The binder covered a patch of a bacterial PPC domain-containing protein made up of one helix, rich in small side chains and flanked by charged ones, and the strands beside it. The binding effects described here were predictions drawn from modelled interfaces, with neither structures nor outcomes measured.

Target sequence: MEHYLDAPSGTYLLVLRKGEELIEQLAGFAAAERMQGAWVDIVGGASAVTLGYYDPSAREYQWQEFTEPLEIVGARGDLAIIDGRPAWHIHGTFSRADYSVLGGHVKACTIGLTGEVLLTPRQRPLTRVYDEETGLKLLAQP

Starting binder, a 93-residue minibinder: SMTMSEVIFNGFQEFVKEFKESGDAEGAFEDQREIVKEQLQEAAEEMVENGEDEEEVEEEKKEALNGFYAAVLQVAEQYDIDMSEIIDPLMGQ

Predicted complex (target, then binder):
Amino acid sequence: MEHYLDAPSGTYLLVLRKGEELIEQLAGFAAAERMQGAWVDIVGGASAVTLGYYDPSAREYQWQEFTEPLEIVGARGDLAIIDGRPAWHIHGTFSRADYSVLGGHVKACTIGLTGEVLLTPRQRPLTRVYDEETGLKLLAQP
Amino acid sequence: SMTMSEVIFNGFQEFVKEFKESGDAEGAFEDQREIVKEQLQEAAEEMVENGEDEEEVEEEKKEALNGFYAAVLQVAEQYDIDMSEIIDPLMGQ
């Protein structure tokens, strides 16, 4: 992965190479820069993605892996602190060769051609706290 | 010479590479942890030589190393590997 700081805006351009995994690369970058909050917006191409749907009545995720060429039409989300550790929360929309569309919570996304990430660091930390009503870790204001 | 940020980023990339090649997350972590600690020490020594406060540099070194540990835990969890028993005791040292 390559990264470039645009000093005037305080934003990063990240360029992911074929075979790199999106969540792994974002985790390593956030750790290296000691980020406690950020937003990302992502376009590119994937060769595999693991998508999740949260069933609110079962209080569990349903996961499915797709291994095929995909357009990353858009993936976006935030970095927040959960129990003192950074964690990414990303949702995405992916197009298949027949132009049908998949979407959901992104557990993993392997870059198939290139991945282009706009990363906007947040000056104030973001925090997520477990919510008993939903069974999810929800954003809490600092 | 490498900054602490560059040490952590490169060390994490090498961890991921070794883990995926070997299938051994613990072995990859142990190998890369030793290299990262050594390189952070070298970066810290250069910062002090350039006039930075020794106590502040030592604290930055500890925070950087904890960042590496947190990133390894996050990736291990993505692959359903629980490394918390190995790594949690190291955090904050």

The binder's first and third helices lay across the target helix, from Ile23 to Glu33, while its third and fourth reached the target's Arg85. Each mutant was built on the current lead, initially the starting design, and compared with it. All mutations refer to the binder.

With Ala71Phe, the binder likely ranked far below the current lead. In the third helix, Ala71 had only grazed the target's Ala27 and Ala31, whereas the phenylalanine pressed against Ala27 and Gly28. Such small target residues let helices approach closely, and a bulky ring probably obstructed that approach. The mutation was dropped.

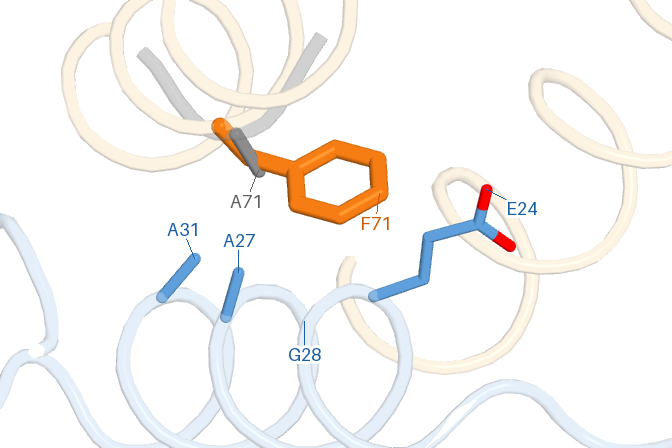
Ala71Phe near target Ala27, Gly28 and Ala31, with the old side chain gray, the new one orange and target residues blue. Here and below, any dashes link polar atoms that lie close in one sampled model; only those that persist from model to model count as bonds in the text.

The predicted affinity conferred by Phe9Asp and Gln78Glu trailed that of the current lead. Phe9, in the first helix, had rested against target Met1, Phe29 and Ala32, but aspartate only brushed Ala32. Gln78, in the third helix, had hydrogen-bonded to target Glu21 and the Lys107 backbone. Glutamate kept its contact with Ile23 but lost those bonds and put negative charge near Glu21 and Glu24. Lost hydrophobic cover and repulsion were both plausible costs, and neither mutation was kept.

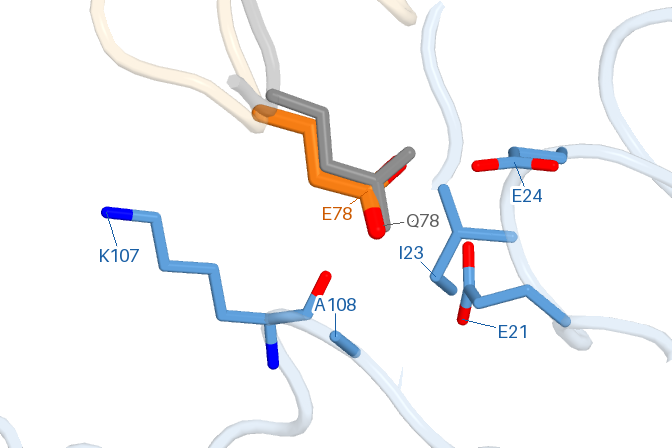
Gln78Glu among target Glu21, Ile23, Glu24 and Lys107.

If Phe12Ala and Ala71Trp were made, binding would probably be severely compromised. Phe12, in the first helix, had covered target Gly28, but the mutant could not be placed reliably on the target, so its contacts were unknown. Crowding at position 71 would fit the phenylalanine result, though removing the ring at 12 may also have hurt. Both were discarded.

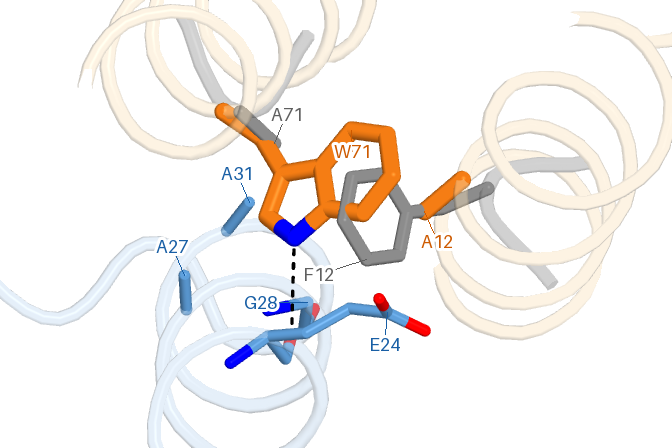
Ala71Trp and Phe12Ala near target Glu24, Ala27, Gly28 and Ala31.

Phe12His with Leu73Ile was predicted to rank above the current lead. Histidine still lay over target Gly28, extended to Ala27, and hydrogen-bonded to the backbone of Glu24 and Gly28. Glycine leaves the backbone accessible, which may suit a flat ring with polar nitrogens. In the third helix, Ile73 met target Arg85 as leucine had, and binder Met91 now joined it. The pair was carried forward as the current lead.

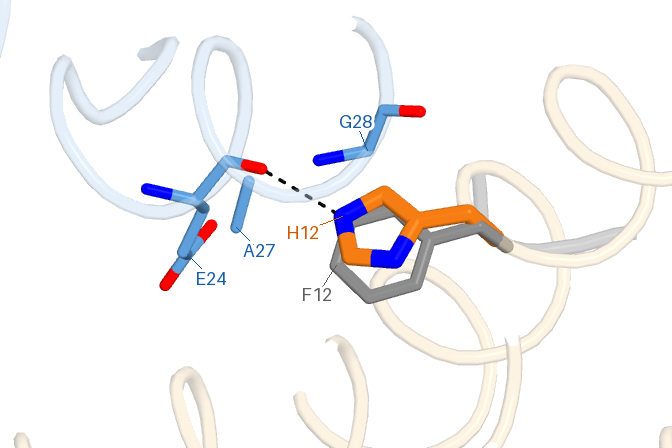
Phe12His beside target Glu24, Ala27 and Gly28.

Ser5Ala and Ile73Leu gave a predicted affinity about equal to the current lead's. Ser5, early in the first helix, had hydrogen-bonded to target Glu33 and the Ala32 backbone, and alanine scarcely reached either. Leucine at 73 still leaned on target Arg85. Unless the effects cancelled, the serine's bonds were dispensable and the preceding gain owed more to His12 than to Ile73. The lead was unchanged.

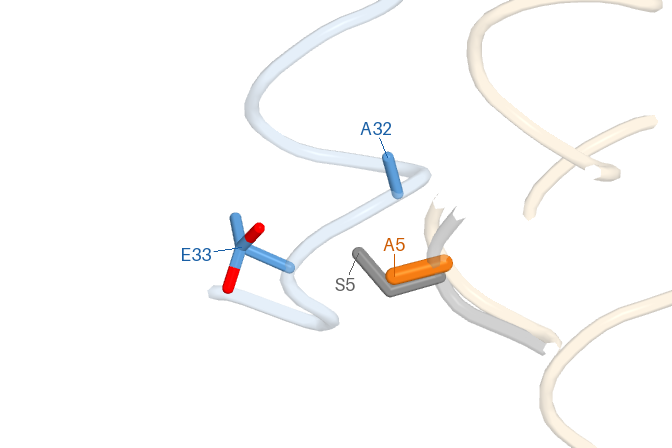
Ser5Ala next to target Ala32 and Glu33.

Making Ser5Ile and Gln78Arg would probably weaken binding greatly. Isoleucine traded the serine's hydrogen bonds for contact with target His3 and Glu33. Arginine formed a salt bridge with target Glu21 and stayed against Ile23, but lost the bond to the Lys107 backbone. Along the first helix, Ile8 lost target Ala31, Phe9 lost Ala32, and His12 lost its bond to Glu24. The larger side chains may have shifted the binder, and both were dropped.

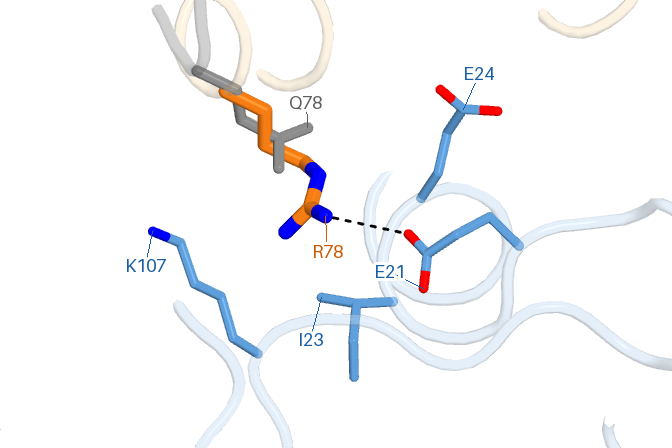
Gln78Arg near target Glu21, Ile23, Glu24 and Lys107, with the old binder laid onto the new pose.

With Gln78Arg and Asp88Phe, the binder likely fell below the current lead. This time arginine bridged to target Glu21 while keeping both Ile23 and the Lys107 backbone bond. In the fourth helix, however, phenylalanine replaced Asp88's salt bridge to target Arg85 with simple packing. Binder Asp80 also lost its bridge to Lys107, and Phe9 and Gln74 slipped off the target's Ala32 and Ala27. The new charge pair apparently did not cover these losses, and the lead stood.

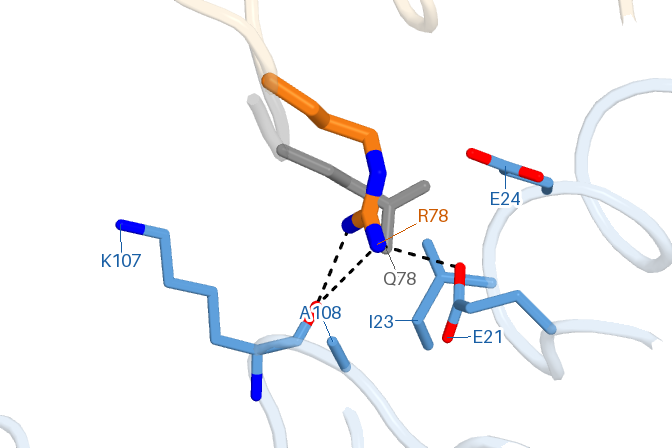
Gln78Arg among target Glu21, Ile23, Lys107 and Ala108.

The computed affinity with Gln13Leu and Gln78Val roughly matched that of the current lead. In the first helix, leucine gave up Gln13's hydrogen bond to target Gln25 and hardly touched that residue. Valine kept only the contact with target Ile23, while binder Val16 and Tyr79 settled against Glu24. New packing may have offset the missing bonds, or those bonds may have been worth little. Neither mutation was adopted.

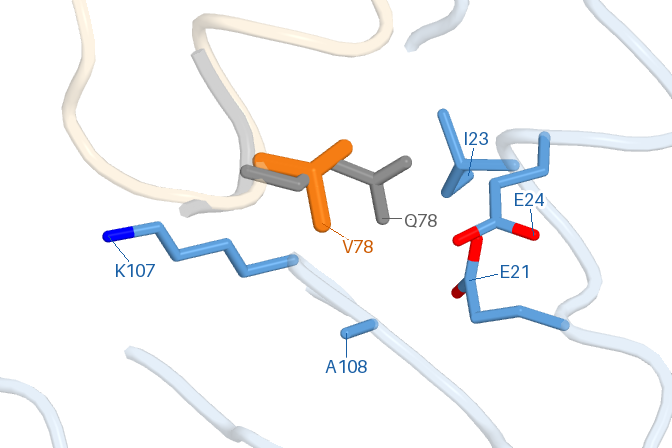
Gln78Val near target Glu21, Ile23 and Lys107.

If Met91Phe were made, binding would probably be about the same. Both side chains lay against target Arg85 from the fourth helix. An aromatic ring can stack with arginine, but here it seemed to offer nothing beyond what methionine supplied, so Met91 stayed.

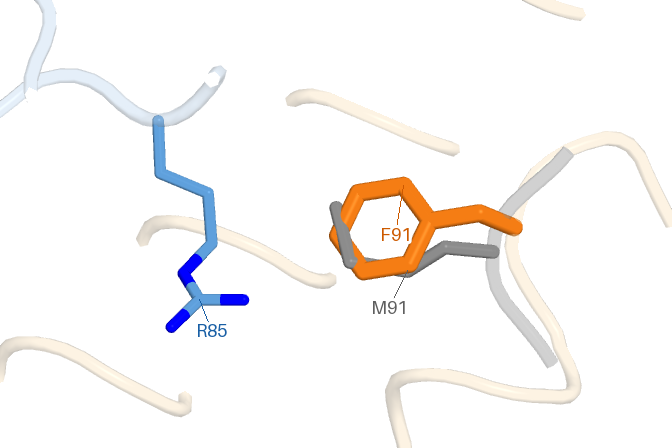
Met91Phe beside target Arg85.

Glu63Phe and Glu77Gln, both in the third helix, likely placed the binder alongside the current lead. Phenylalanine exchanged a salt bridge with target Arg34 for packing against Arg34 and Gln36, and position 77 remained at the fringe of target Lys107. Binder Gln74 gained target Ile23, while Ser5 and His12 lost their bonds to Glu33 and Gly28, respectively. The exchanges appeared to balance, and the pair was set aside.

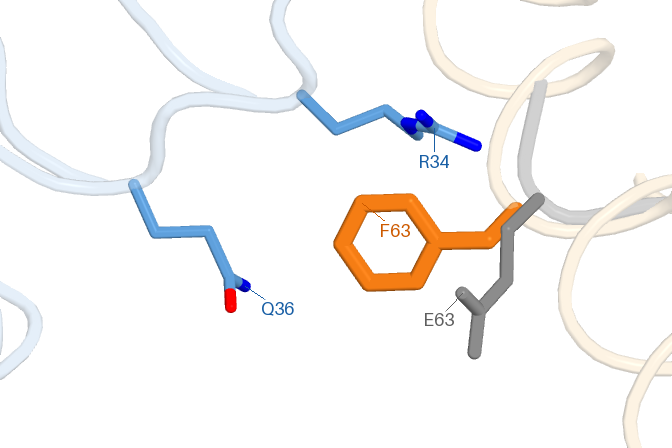
Glu63Phe near target Arg34 and Gln36.

The affinity expected from Gln78His was about that of the current lead. Histidine preserved the glutamine's bonds to target Glu21 and the Lys107 backbone, stayed on Ile23 and added packing with Glu21 and Ala108. Elsewhere, binder Phe9 and Tyr79 gained contacts, but Ala70 and Met91 left target Arg85 and Asp80 lost its salt bridge. Histidine looked like a workable substitute with no net benefit, and Gln78 remained.

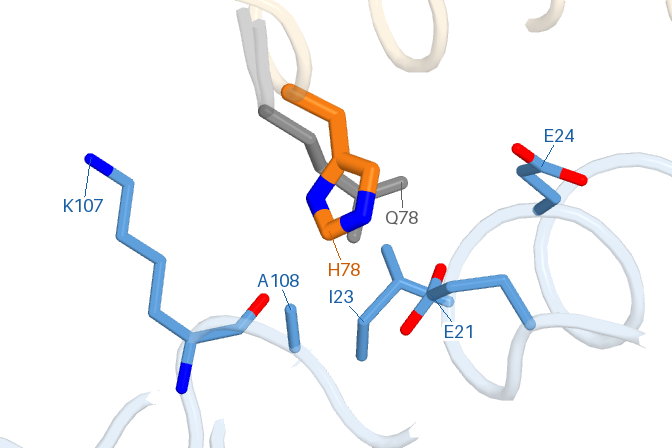
Gln78His among target Glu21, Ile23, Lys107 and Ala108.

Introducing Lys20Arg and Val75Ile would probably impair binding severely. Arginine, in the first helix, kept the salt bridge to target Glu24, and isoleucine, in the third, touched Glu24 as valine had. Binder Val16 also reached Glu24, but His12 lost its bond to target Gly28 and Gln74 lost Ala27. Added bulk may have disturbed the seating of the helices, although the contacts did not explain so large a drop. Both were rejected.

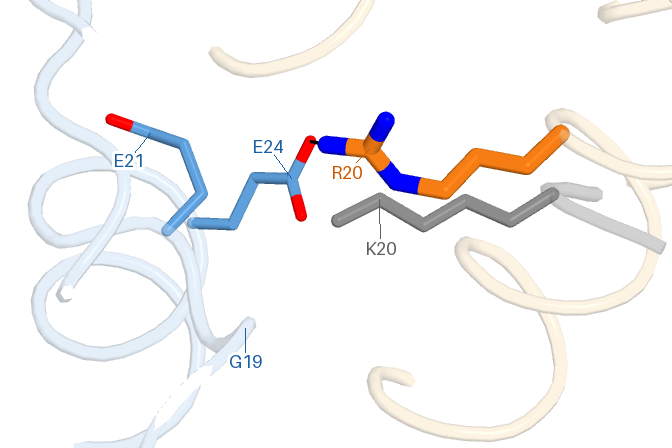
Lys20Arg near target Gly19, Glu21 and Glu24.

With Ala71Gln and Asp88Lys, the binder was predicted to rank well below the current lead, by a large margin. Glutamine reached target Ala31 as well as Ala27, but binder His12 lost Ala27 and its bond to Gly28, again suggesting crowding. Lysine turned the salt bridge with target Arg85 into a meeting of like charges. Either could have done the damage, and neither was kept.

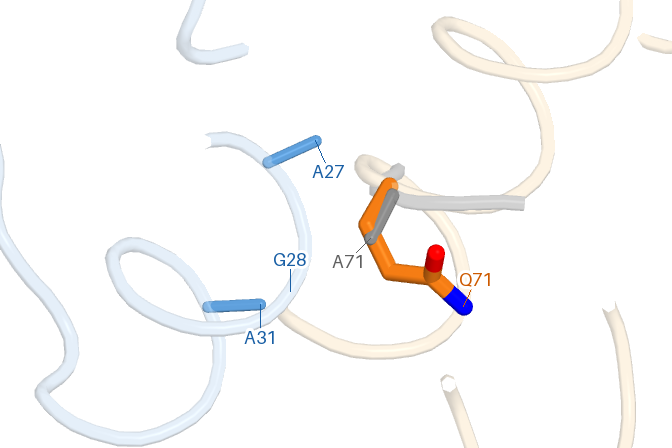
Ala71Gln facing target Ala27, Gly28 and Ala31.

Gln41Glu and Glu77Asp left the predicted affinity level with the current lead's. Position 41, in the second helix, had no lasting contact with the target in either form, and aspartate at 77 only skimmed target Lys107, as glutamate had. Little changed at the interface, and the lead was retained.

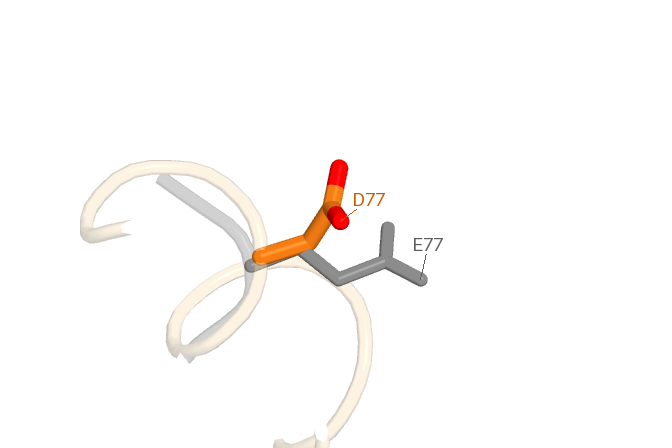
Glu77Asp, with no target residue close enough to be drawn.

If Gln13Met and Gln41Glu were made, binding would probably be improved. Methionine replaced the hydrogen bond to target Gln25 with packing along that side chain, which the shorter, branched leucine had hardly managed. Binder Val16 gained target Glu24, Gln74 moved from Ala27 to Ala87, and Ser5 settled on Ala32 while losing its Glu33 bond; Phe9 lost Ala32. Glu41 still had no steady partner and had brought no gain in the previous pair, making Met13 the likelier contributor. Both entered the current lead.

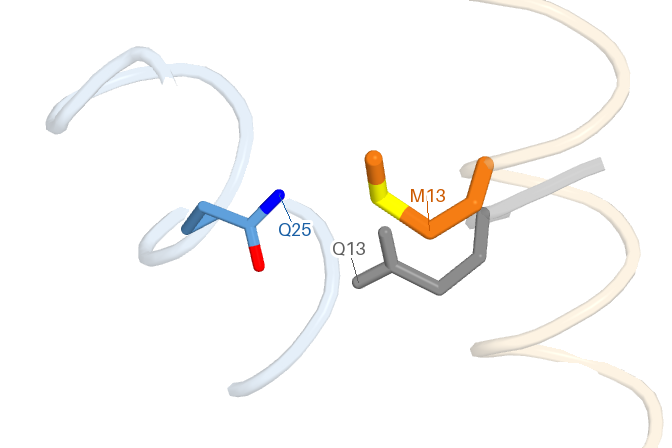
Gln13Met beside target Gln25.

Ala71Lys with Asp80Tyr likely put the binder far beneath the current lead. Ala71 had sat against target Ala27, and Asp80, in the loop after the third helix, had formed a salt bridge with target Lys107. No dependable bound arrangement emerged for the mutant. Tyrosine could not supply that charge pair, and lysine was yet another large residue at 71, but their shares could not be separated. Both were dropped.

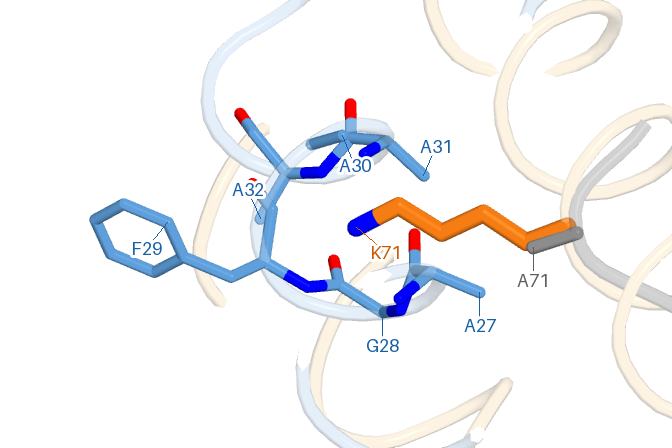
Ala71Lys near target Ala27, Gly28 and Ala31, with the mutant laid onto the earlier design's pose.

The modelled affinity with Ile8Asn and Phe9Met fell far short of the current lead's. Ile8 had covered target Ala31 and Ala32, and asparagine kept only Ala32. Methionine touched target Gly28 and Ala32 but gave up the phenylalanine's contacts with Met1 and Phe29. Small rearrangements at binder Ser5 and Gln74 accompanied this. Thinning the first helix's hydrophobic face was the probable cause, and the lead was kept.

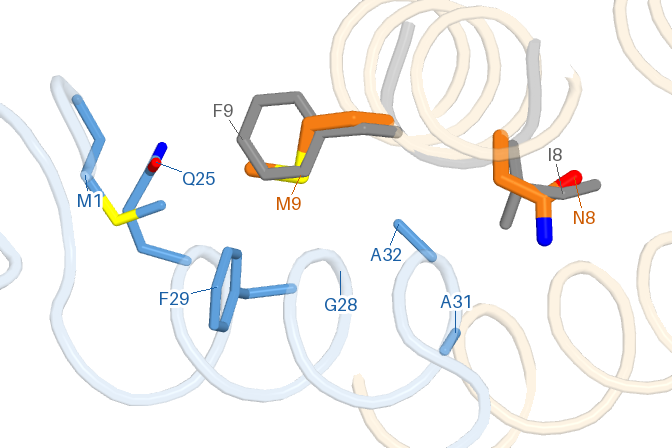
Phe9Met and Ile8Asn near target Met1, Phe29, Ala31 and Ala32.

Were Glu63Gln and Met91Lys made, binding would probably be little affected. Glutamine lost the salt bridge and made only glancing contact with target Arg34, while lysine left target Arg85 and just brushed Gly84. Both original contacts therefore seemed peripheral. Neither mutation was carried forward.

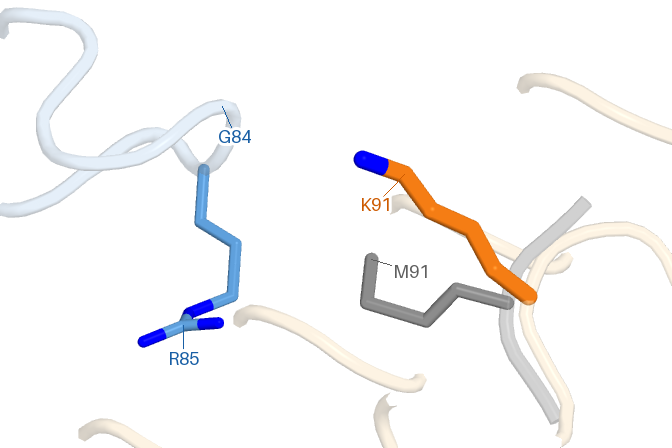
Met91Lys near target Gly84 and Arg85.

With Ala64Leu, the binder likely ranked above the current lead. In the third helix, Ala64 had scarcely reached target Arg34, whereas leucine nestled against both Ala32 and Arg34. Binder Ser5 regained its bond to target Glu33 and gave up its packing on Ala32. Leucine probably filled spare room at the end of the target helix, where arginine's long stem offers some nonpolar surface. The mutation was kept.

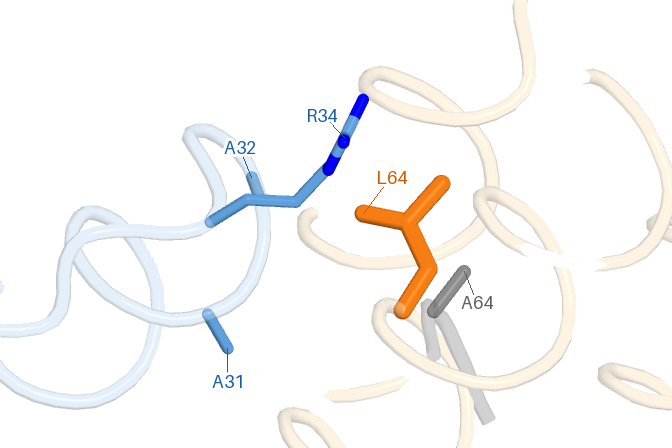
Ala64Leu beside target Ala31, Ala32 and Arg34.

That mutant was the best design overall. It carried Phe12His, Gln13Met, Gln41Glu, Ala64Leu and Leu73Ile, was predicted to bind far better than the start, and had a confidently modelled interface.

Final binder sequence: SMTMSEVIFNGHMEFVKEFKESGDAEGAFEDQREIVKEQLEEAAEEMVENGEDEEEVEEEKKELLNGFYAAVIQVAEQYDIDMSEIIDPLMGQ

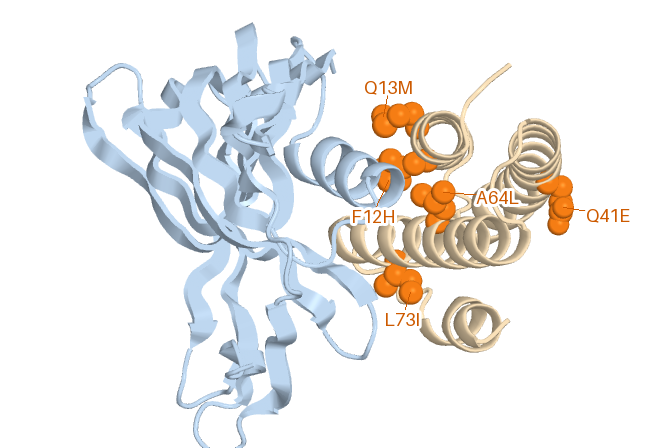
The final complex, with the target pale blue, the binder pale orange and side chains that differ from the start shown as orange spheres.

The predictions favored a binder that fitted closely over the small residues of the target helix. On the binder's first helix, this meant hydrophobic Ile8 and aromatic Phe9 over the target's Ala31, Ala32, Met1 and Phe29, a histidine at 12 bonding to the backbone around Gly28, and a flexible methionine at 13 along Gln25. On the third helix, they favored leucine at 64 against target Ala32 and Arg34, and alanine at 71 facing Ala27. Every larger residue tried at 71 belonged to a mutant predicted to be far worse, though only phenylalanine was tested alone.

Around this core, the predictions favored keeping binder Lys20 and Val75 at target Glu24, and acidic Asp80 and Asp88 opposite target Lys107 and Arg85, on evidence from paired mutations. Binder position 78, against target Ile23, accepted neutral glutamine, histidine or valine, while charged residues there appeared only in mutants predicted to be weaker. Positions 63, 77 and 91 tolerated the changes tried. The things to avoid were bulk at 71, a thinner hydrophobic face at 8 and 9, and like charges beside the target's Glu21, Glu24 or Arg85.